# Substitutions in a nanobody designed against peptide methionine sulfoxide reductase

The target is peptide methionine sulfoxide reductase from Actinomycetes.

Target sequence: MAEPLLDLLARVPTGWSAVRFAGARWGLRRTEAAGGRSVAVYAEELGGSGVVSANVYLTDAGAVLRPCEMPAERVLSFLRGWVPLEGPESRIG

Starting nanobody, numbered sequentially: QLQLVESGGGLVQAGGSMRLSCAASRNIGDGGMGWHRQAPGKQRELVAKIVREYIYYADSVKGRFTISRDNTKNTVYLQMNSLKVEDTAVYYCAARDGATFRLYWGQGTQVTVSS

All structures here are modelled, so every effect on binding is a prediction rather than a measurement.

## G98S

What happens when the binder's Gly98, in CDR3, becomes serine?

Predicted binding is stronger, and this mutant becomes the working design. Glycine only grazes target Arg29, and serine only grazes target Tyr42. The gain may come from adjustments elsewhere: binder Asp30 gains a hydrogen bond to target Trp16, while binder Val51 and Tyr54 settle against target Glu44 and Ser17, respectively.

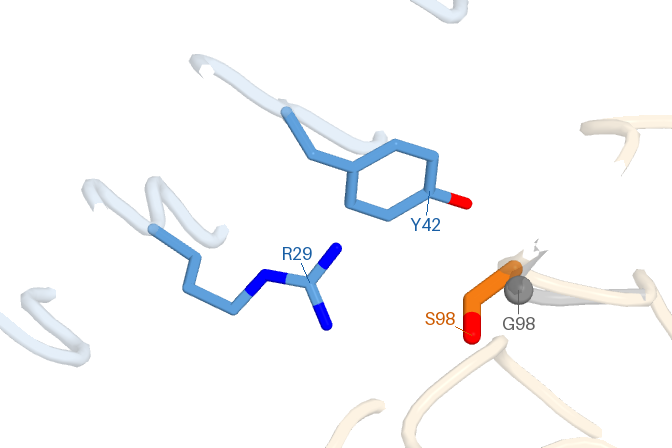
G98S near target Arg29 and Tyr42, with the old binder laid onto the new pose, the old residue gray, the new one orange and target residues blue. The close-ups each come from a single predicted structure, whose polar contacts are dashed; the discussion ignores those that don't recur across predictions.

## G32M

How does methionine fare in place of Gly32 in the binder's CDR1?

The modelled interface deteriorates sharply, so Gly32 stays. The glycine backbone hydrogen-bonds to target Glu44, which methionine merely brushes. The binder also shifts, separating its Asp30 from target Trp16 and costing its Lys49 the packing against target Glu44. There is probably too little room here for a long side chain.

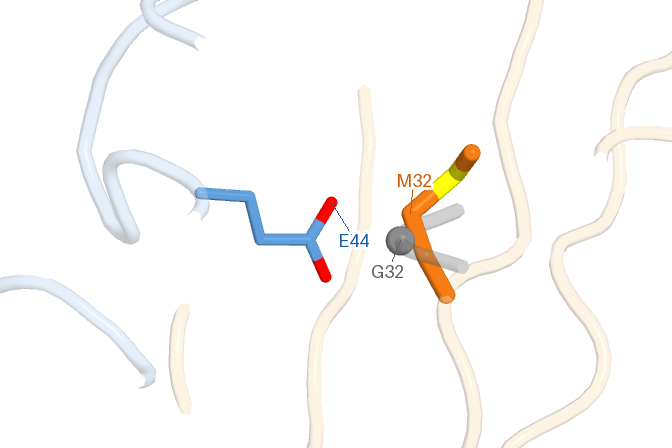
G32M beside target Glu44.

## D30L

What follows from exchanging the binder's acidic Asp30, in CDR1, for leucine?

The mutant is a poorer predicted binder and is set aside. Aspartate both rests against target Trp16 and hydrogen-bonds to it. Leucine reaches target Trp16, Arg29 and Tyr42, but its side chain cannot form hydrogen bonds. In this design, the wider packing apparently does not make up for the lost polar group.

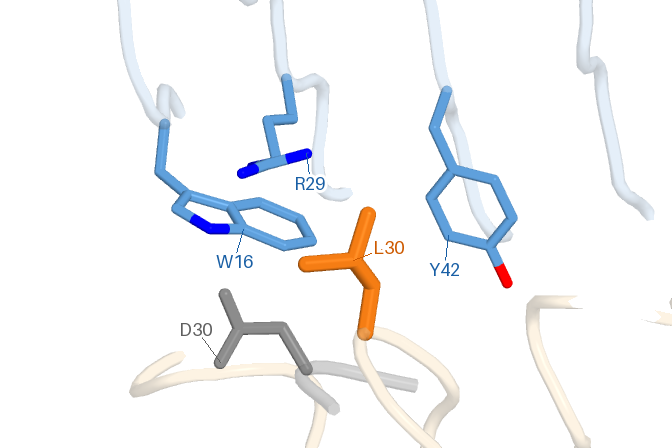
D30L with target Trp16, Arg29 and Tyr42.

## R52H

What does histidine do in place of the binder's Arg52, in CDR2?

The predicted effect is positive, and R52H joins G98S in the working design. Both residues lie against target Trp16, so the contacts alone do not explain the gain. A compact aromatic ring may suit the tryptophan better than a long, flexible, charged chain.

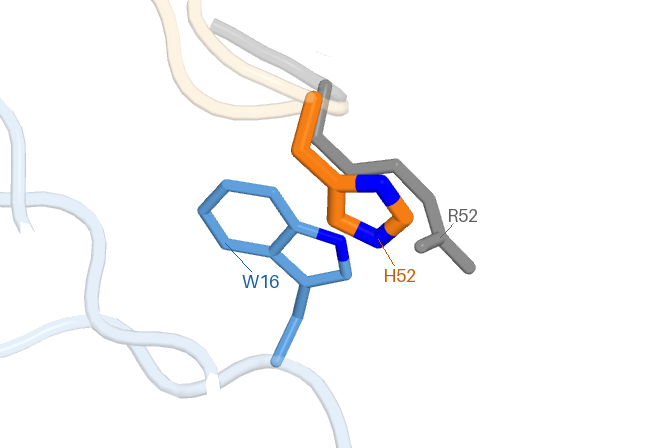
R52H next to target Trp16.

## R102K

Does it matter whether binder position 102, in CDR3, holds arginine or lysine?

Predicted binding is essentially unchanged, and Arg102 remains. Neither residue makes lasting contact with the target, and both are positively charged, which probably leaves the interface undisturbed.

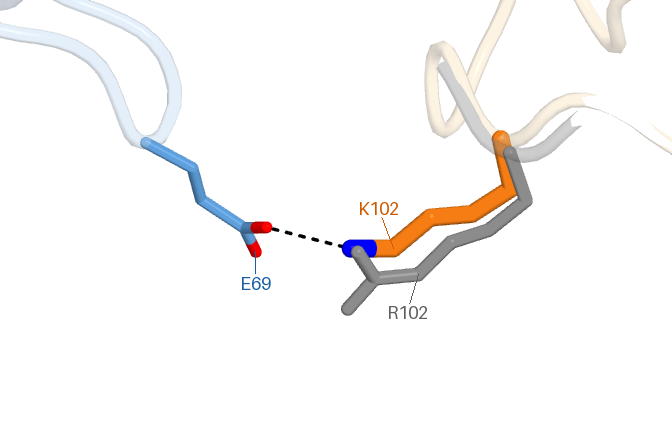
R102K shown with target Glu69.

## H52M

How does the design respond when its new CDR2 histidine becomes methionine?

This substitution is expected to hurt, so His52 is kept. Methionine lies against target Trp16, just as histidine and arginine do. Since histidine outperforms both flexible chains, its ring shape or the placement of its polar atoms may matter more than simply reaching the tryptophan.

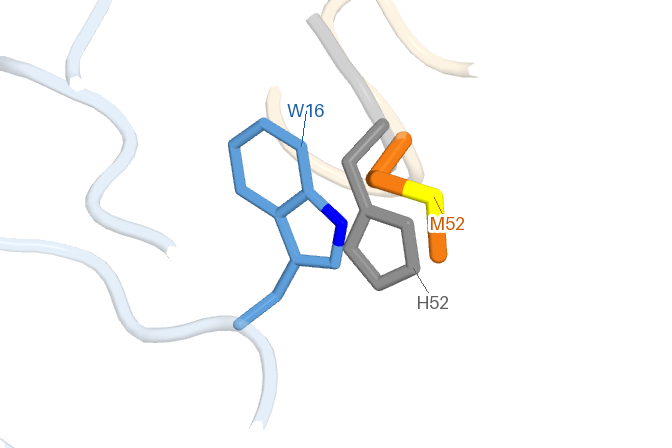
H52M next to target Trp16.

## R96Y

What is the effect of tyrosine in place of the binder's Arg96, in CDR3?

The predicted effect is neutral, and Arg96 stays. Arginine forms a salt bridge with target Glu44, hydrogen-bonds to the backbone of target Ser49 and touches target Val51. Tyrosine gives up those polar links and sits against target Tyr42 and Val51.

Other contacts rearrange too. Binder Asp30 trades its hydrogen bond to target Trp16 for packing against target Arg29 and Tyr42, while binder Phe101 leaves target Tyr42 and Ser53 for Glu69. Gains and losses plausibly cancel.

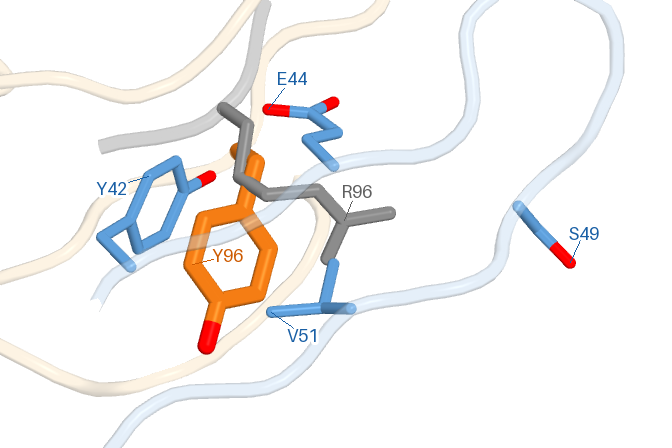
R96Y among target Tyr42, Glu44, Ser49 and Val51.

## V51I

What comes of enlarging the binder's Val51, in CDR2, to isoleucine?

The mutant is a comparable predicted binder, and valine is retained. Either side chain nestles against target Trp16, Glu44 and Leu46. The extra carbon seems to fit without finding a new partner.

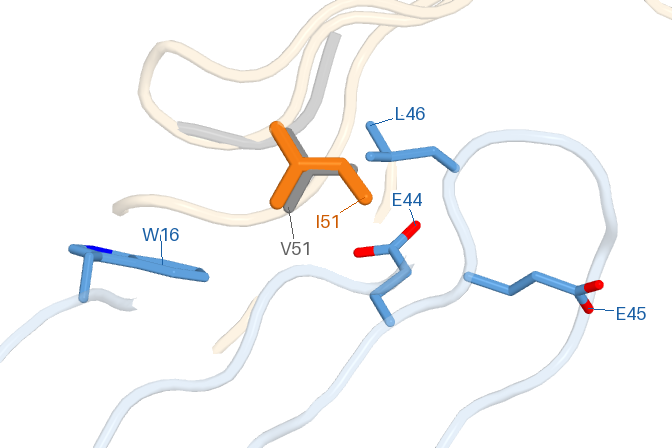
Binder V51I with target Trp16, Glu44, Glu45 and Leu46.

## G31K

What if the binder's Gly31, in CDR1, becomes lysine?

Predicted binding holds about level, so Gly31 stays. Glycine only skims target Tyr42 and Glu44. Lysine leans on Tyr42 but brings its positive charge close to target Arg29, and that repulsion may offset the added packing.

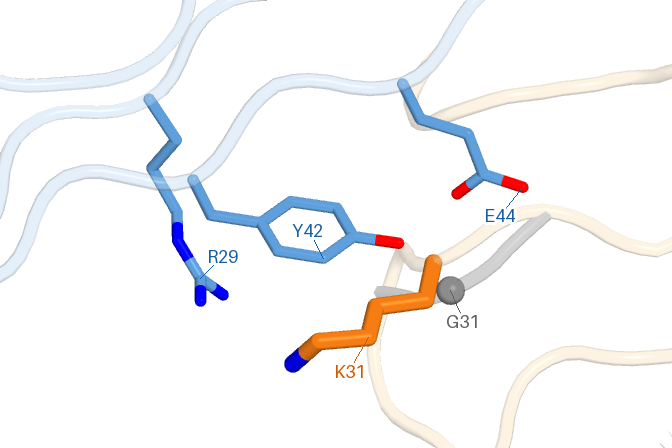
G31K with target Arg29, Tyr42 and Glu44.

## Y54N

How does asparagine compare with the binder's Tyr54, in CDR2?

Predicted binding is much weaker, and the working design keeps tyrosine. Tyr54 spreads across target Trp16, Ser17, Ala18, Gly27 and Leu46, and hydrogen-bonds to the backbone of Ser17 and Ala18. Of these, asparagine touches only Leu46. Binder Phe101 also moves from target Tyr42 to Glu69. Asparagine is probably too short to cover this surface or reach the same backbone groups.

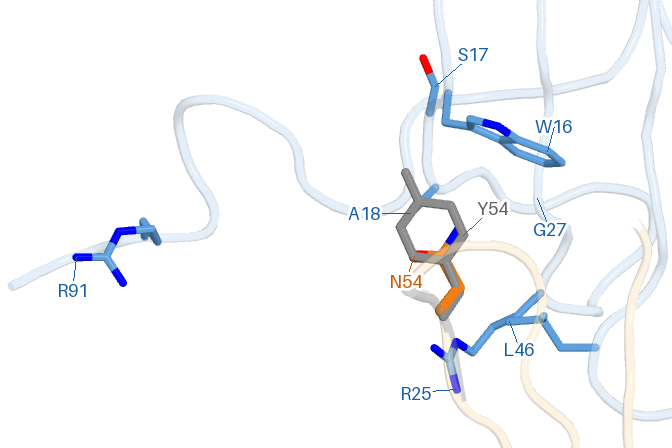
Y54N with target Trp16, Ser17, Ala18, Arg25, Gly27, Leu46 and Arg91.

## F101I

What happens when isoleucine replaces the binder's aromatic Phe101, in CDR3?

The modelled interface improves, and the working design now carries G98S, R52H and F101I. Phenylalanine contacts target Tyr42, Ser53 and Cys68, whereas isoleucine contacts target Val51 and Cys68. Binder Ser98 now packs against target Tyr42, and binder Asp30 gains packing against target Arg29 while losing its hydrogen bond to target Trp16. The smaller, branched side chain may fit this nonpolar patch better and let Ser98 move closer.

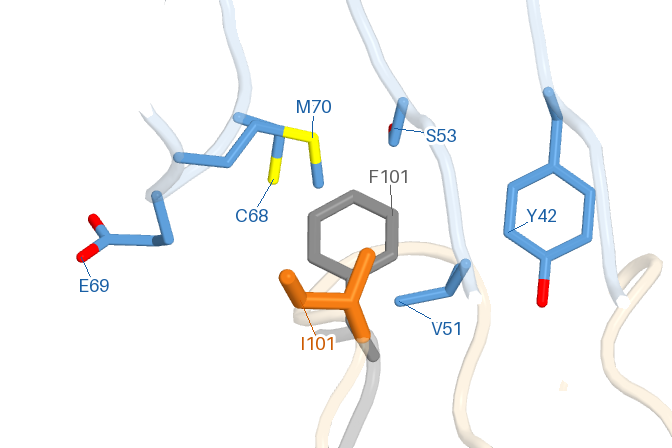
F101I with target Tyr42, Val51, Ser53, Cys68, Glu69 and Met70.

## H52E

What does a negatively charged glutamate do in place of the binder's His52?

It is expected neither to help nor to hurt, and His52 remains. In the current design, histidine both touches and hydrogen-bonds to target Trp16. Glutamate keeps only the packing, but binder Asp30 regains its own hydrogen bond to Trp16, perhaps compensating. Binder Tyr54 loses contact with target Gly27. A ring therefore does not appear essential at position 52.

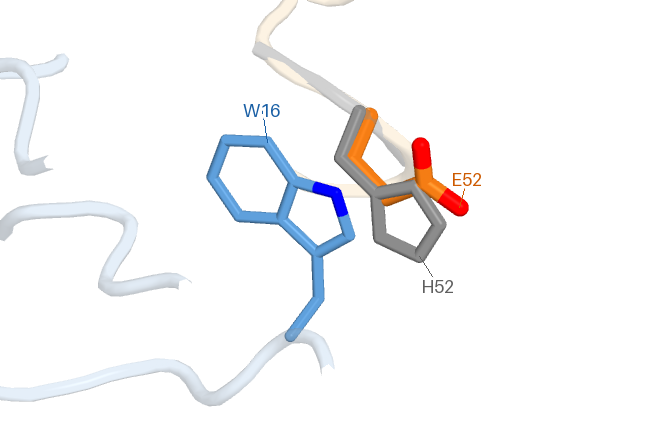
H52E next to target Trp16.

## A99R

How does the binder fare with arginine instead of Ala99, in CDR3?

The modelled interface is about as good as before, so Ala99 stays. Alanine has only a glancing contact with target Cys68, and arginine finds no consistent partner. The added length and charge appear to go unused.

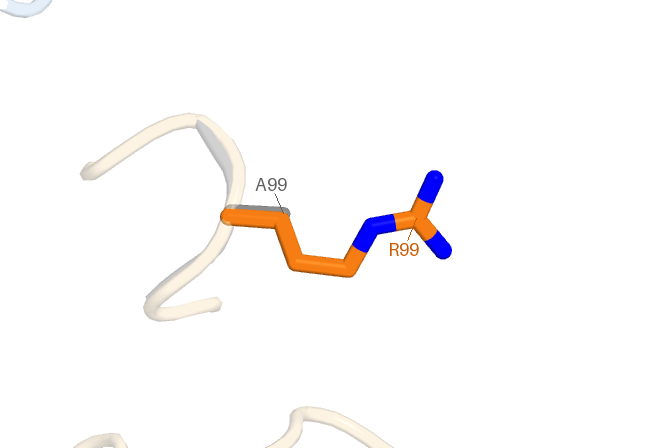
A99R, with no target residue near enough to be drawn.

## D30F

What does phenylalanine do in place of the binder's Asp30?

Predicted binding is about the same, and aspartate is kept. Asp30 now lies against target Trp16 and Arg29 and forms a salt bridge with the latter. Phenylalanine loses the bridge but keeps the packing and adds target Tyr42, seemingly an even trade.

Leucine reaches the same residues, yet its predicted effect is negative. The broad ring may compensate better, but the working design differs between the two comparisons, so the cause is uncertain.

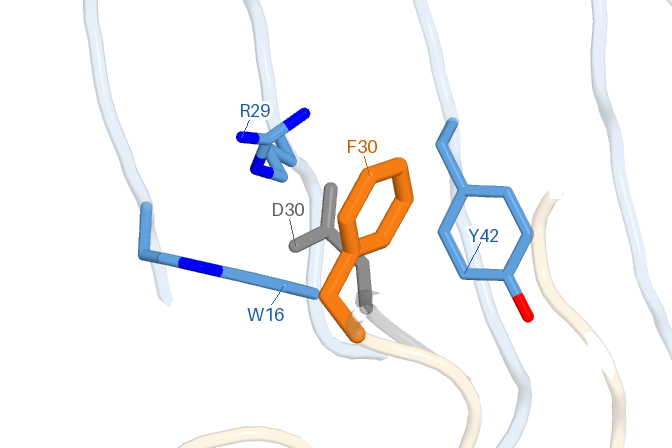
D30F with target Trp16, Arg29 and Tyr42.

## Y56A

What results from trimming the binder's Tyr56, in CDR2, to alanine?

The predicted effect is negligible, and Tyr56 stays. Tyrosine rests on target Leu46 and Gly47, and alanine still reaches Leu46. Unlike the ring of binder Tyr54, this one seems to contribute little.

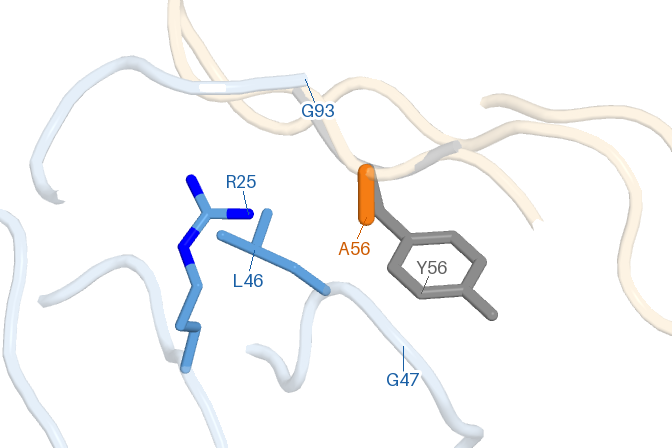
Y56A with target Arg25, Leu46, Gly47 and Gly93.

## R96K

How does lysine compare with arginine at binder position 96?

The mutant is a similar predicted binder and is not carried forward. Lysine keeps the packing against target Glu44 and Val51, but lacks the salt bridge to Glu44 and the hydrogen bond to the backbone of target Ser49. Together with R96Y, this suggests that those polar links add little overall.

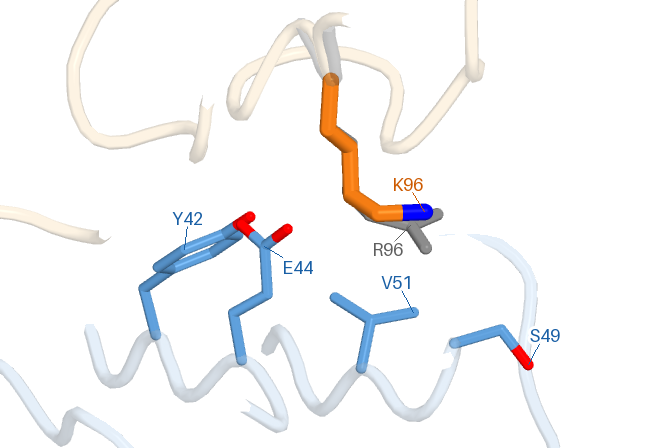
R96K among target Tyr42, Glu44, Ser49 and Val51.

## G98S, R52H and F101I together

The best design carries these three substitutions. Its predicted binding is much stronger than that of the starting nanobody, and its interface is modelled with confidence.

Final sequence: QLQLVESGGGLVQAGGSMRLSCAASRNIGDGGMGWHRQAPGKQRELVAKIVHEYIYYADSVKGRFTISRDNTKNTVYLQMNSLKVEDTAVYYCAARDSATIRLYWGQGTQVTVSS

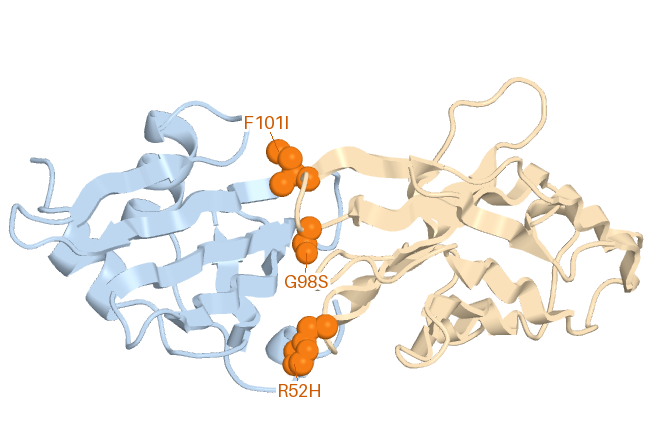
The whole final complex, with the target pale blue, the binder pale orange and the side chains from G98S, R52H and F101I as orange spheres.

The predictions favor a binder whose CDR2 covers the target surface around Trp16 and Leu46. Binder Tyr54 appears central, offering a broad ring and hydrogen bonds to the target backbone. Beside it, position 51 accepts valine or isoleucine, while position 52 prefers histidine to arginine or methionine and tolerates glutamate. Binder Lys49 forms a salt bridge with target Glu44, and binder Ile55, Tyr57 and Lys62 engage the target's C-terminal end, though no mutant tests their importance.

In CDR1, the models favor glycine at 32, with its backbone bonded to target Glu44, and aspartate or phenylalanine at 30, against target Trp16 and Arg29. In CDR3, they favor serine at 98 beside target Tyr42 and a branched, nonpolar isoleucine at 101 against target Val51 and Cys68. Binder positions 31, 56, 96, 99 and 102 tolerate the substitutions tried. The predictions weigh against leucine at 30 and methionine at 52, and most heavily against a bulky residue such as methionine at 32 or a short one such as asparagine at 54.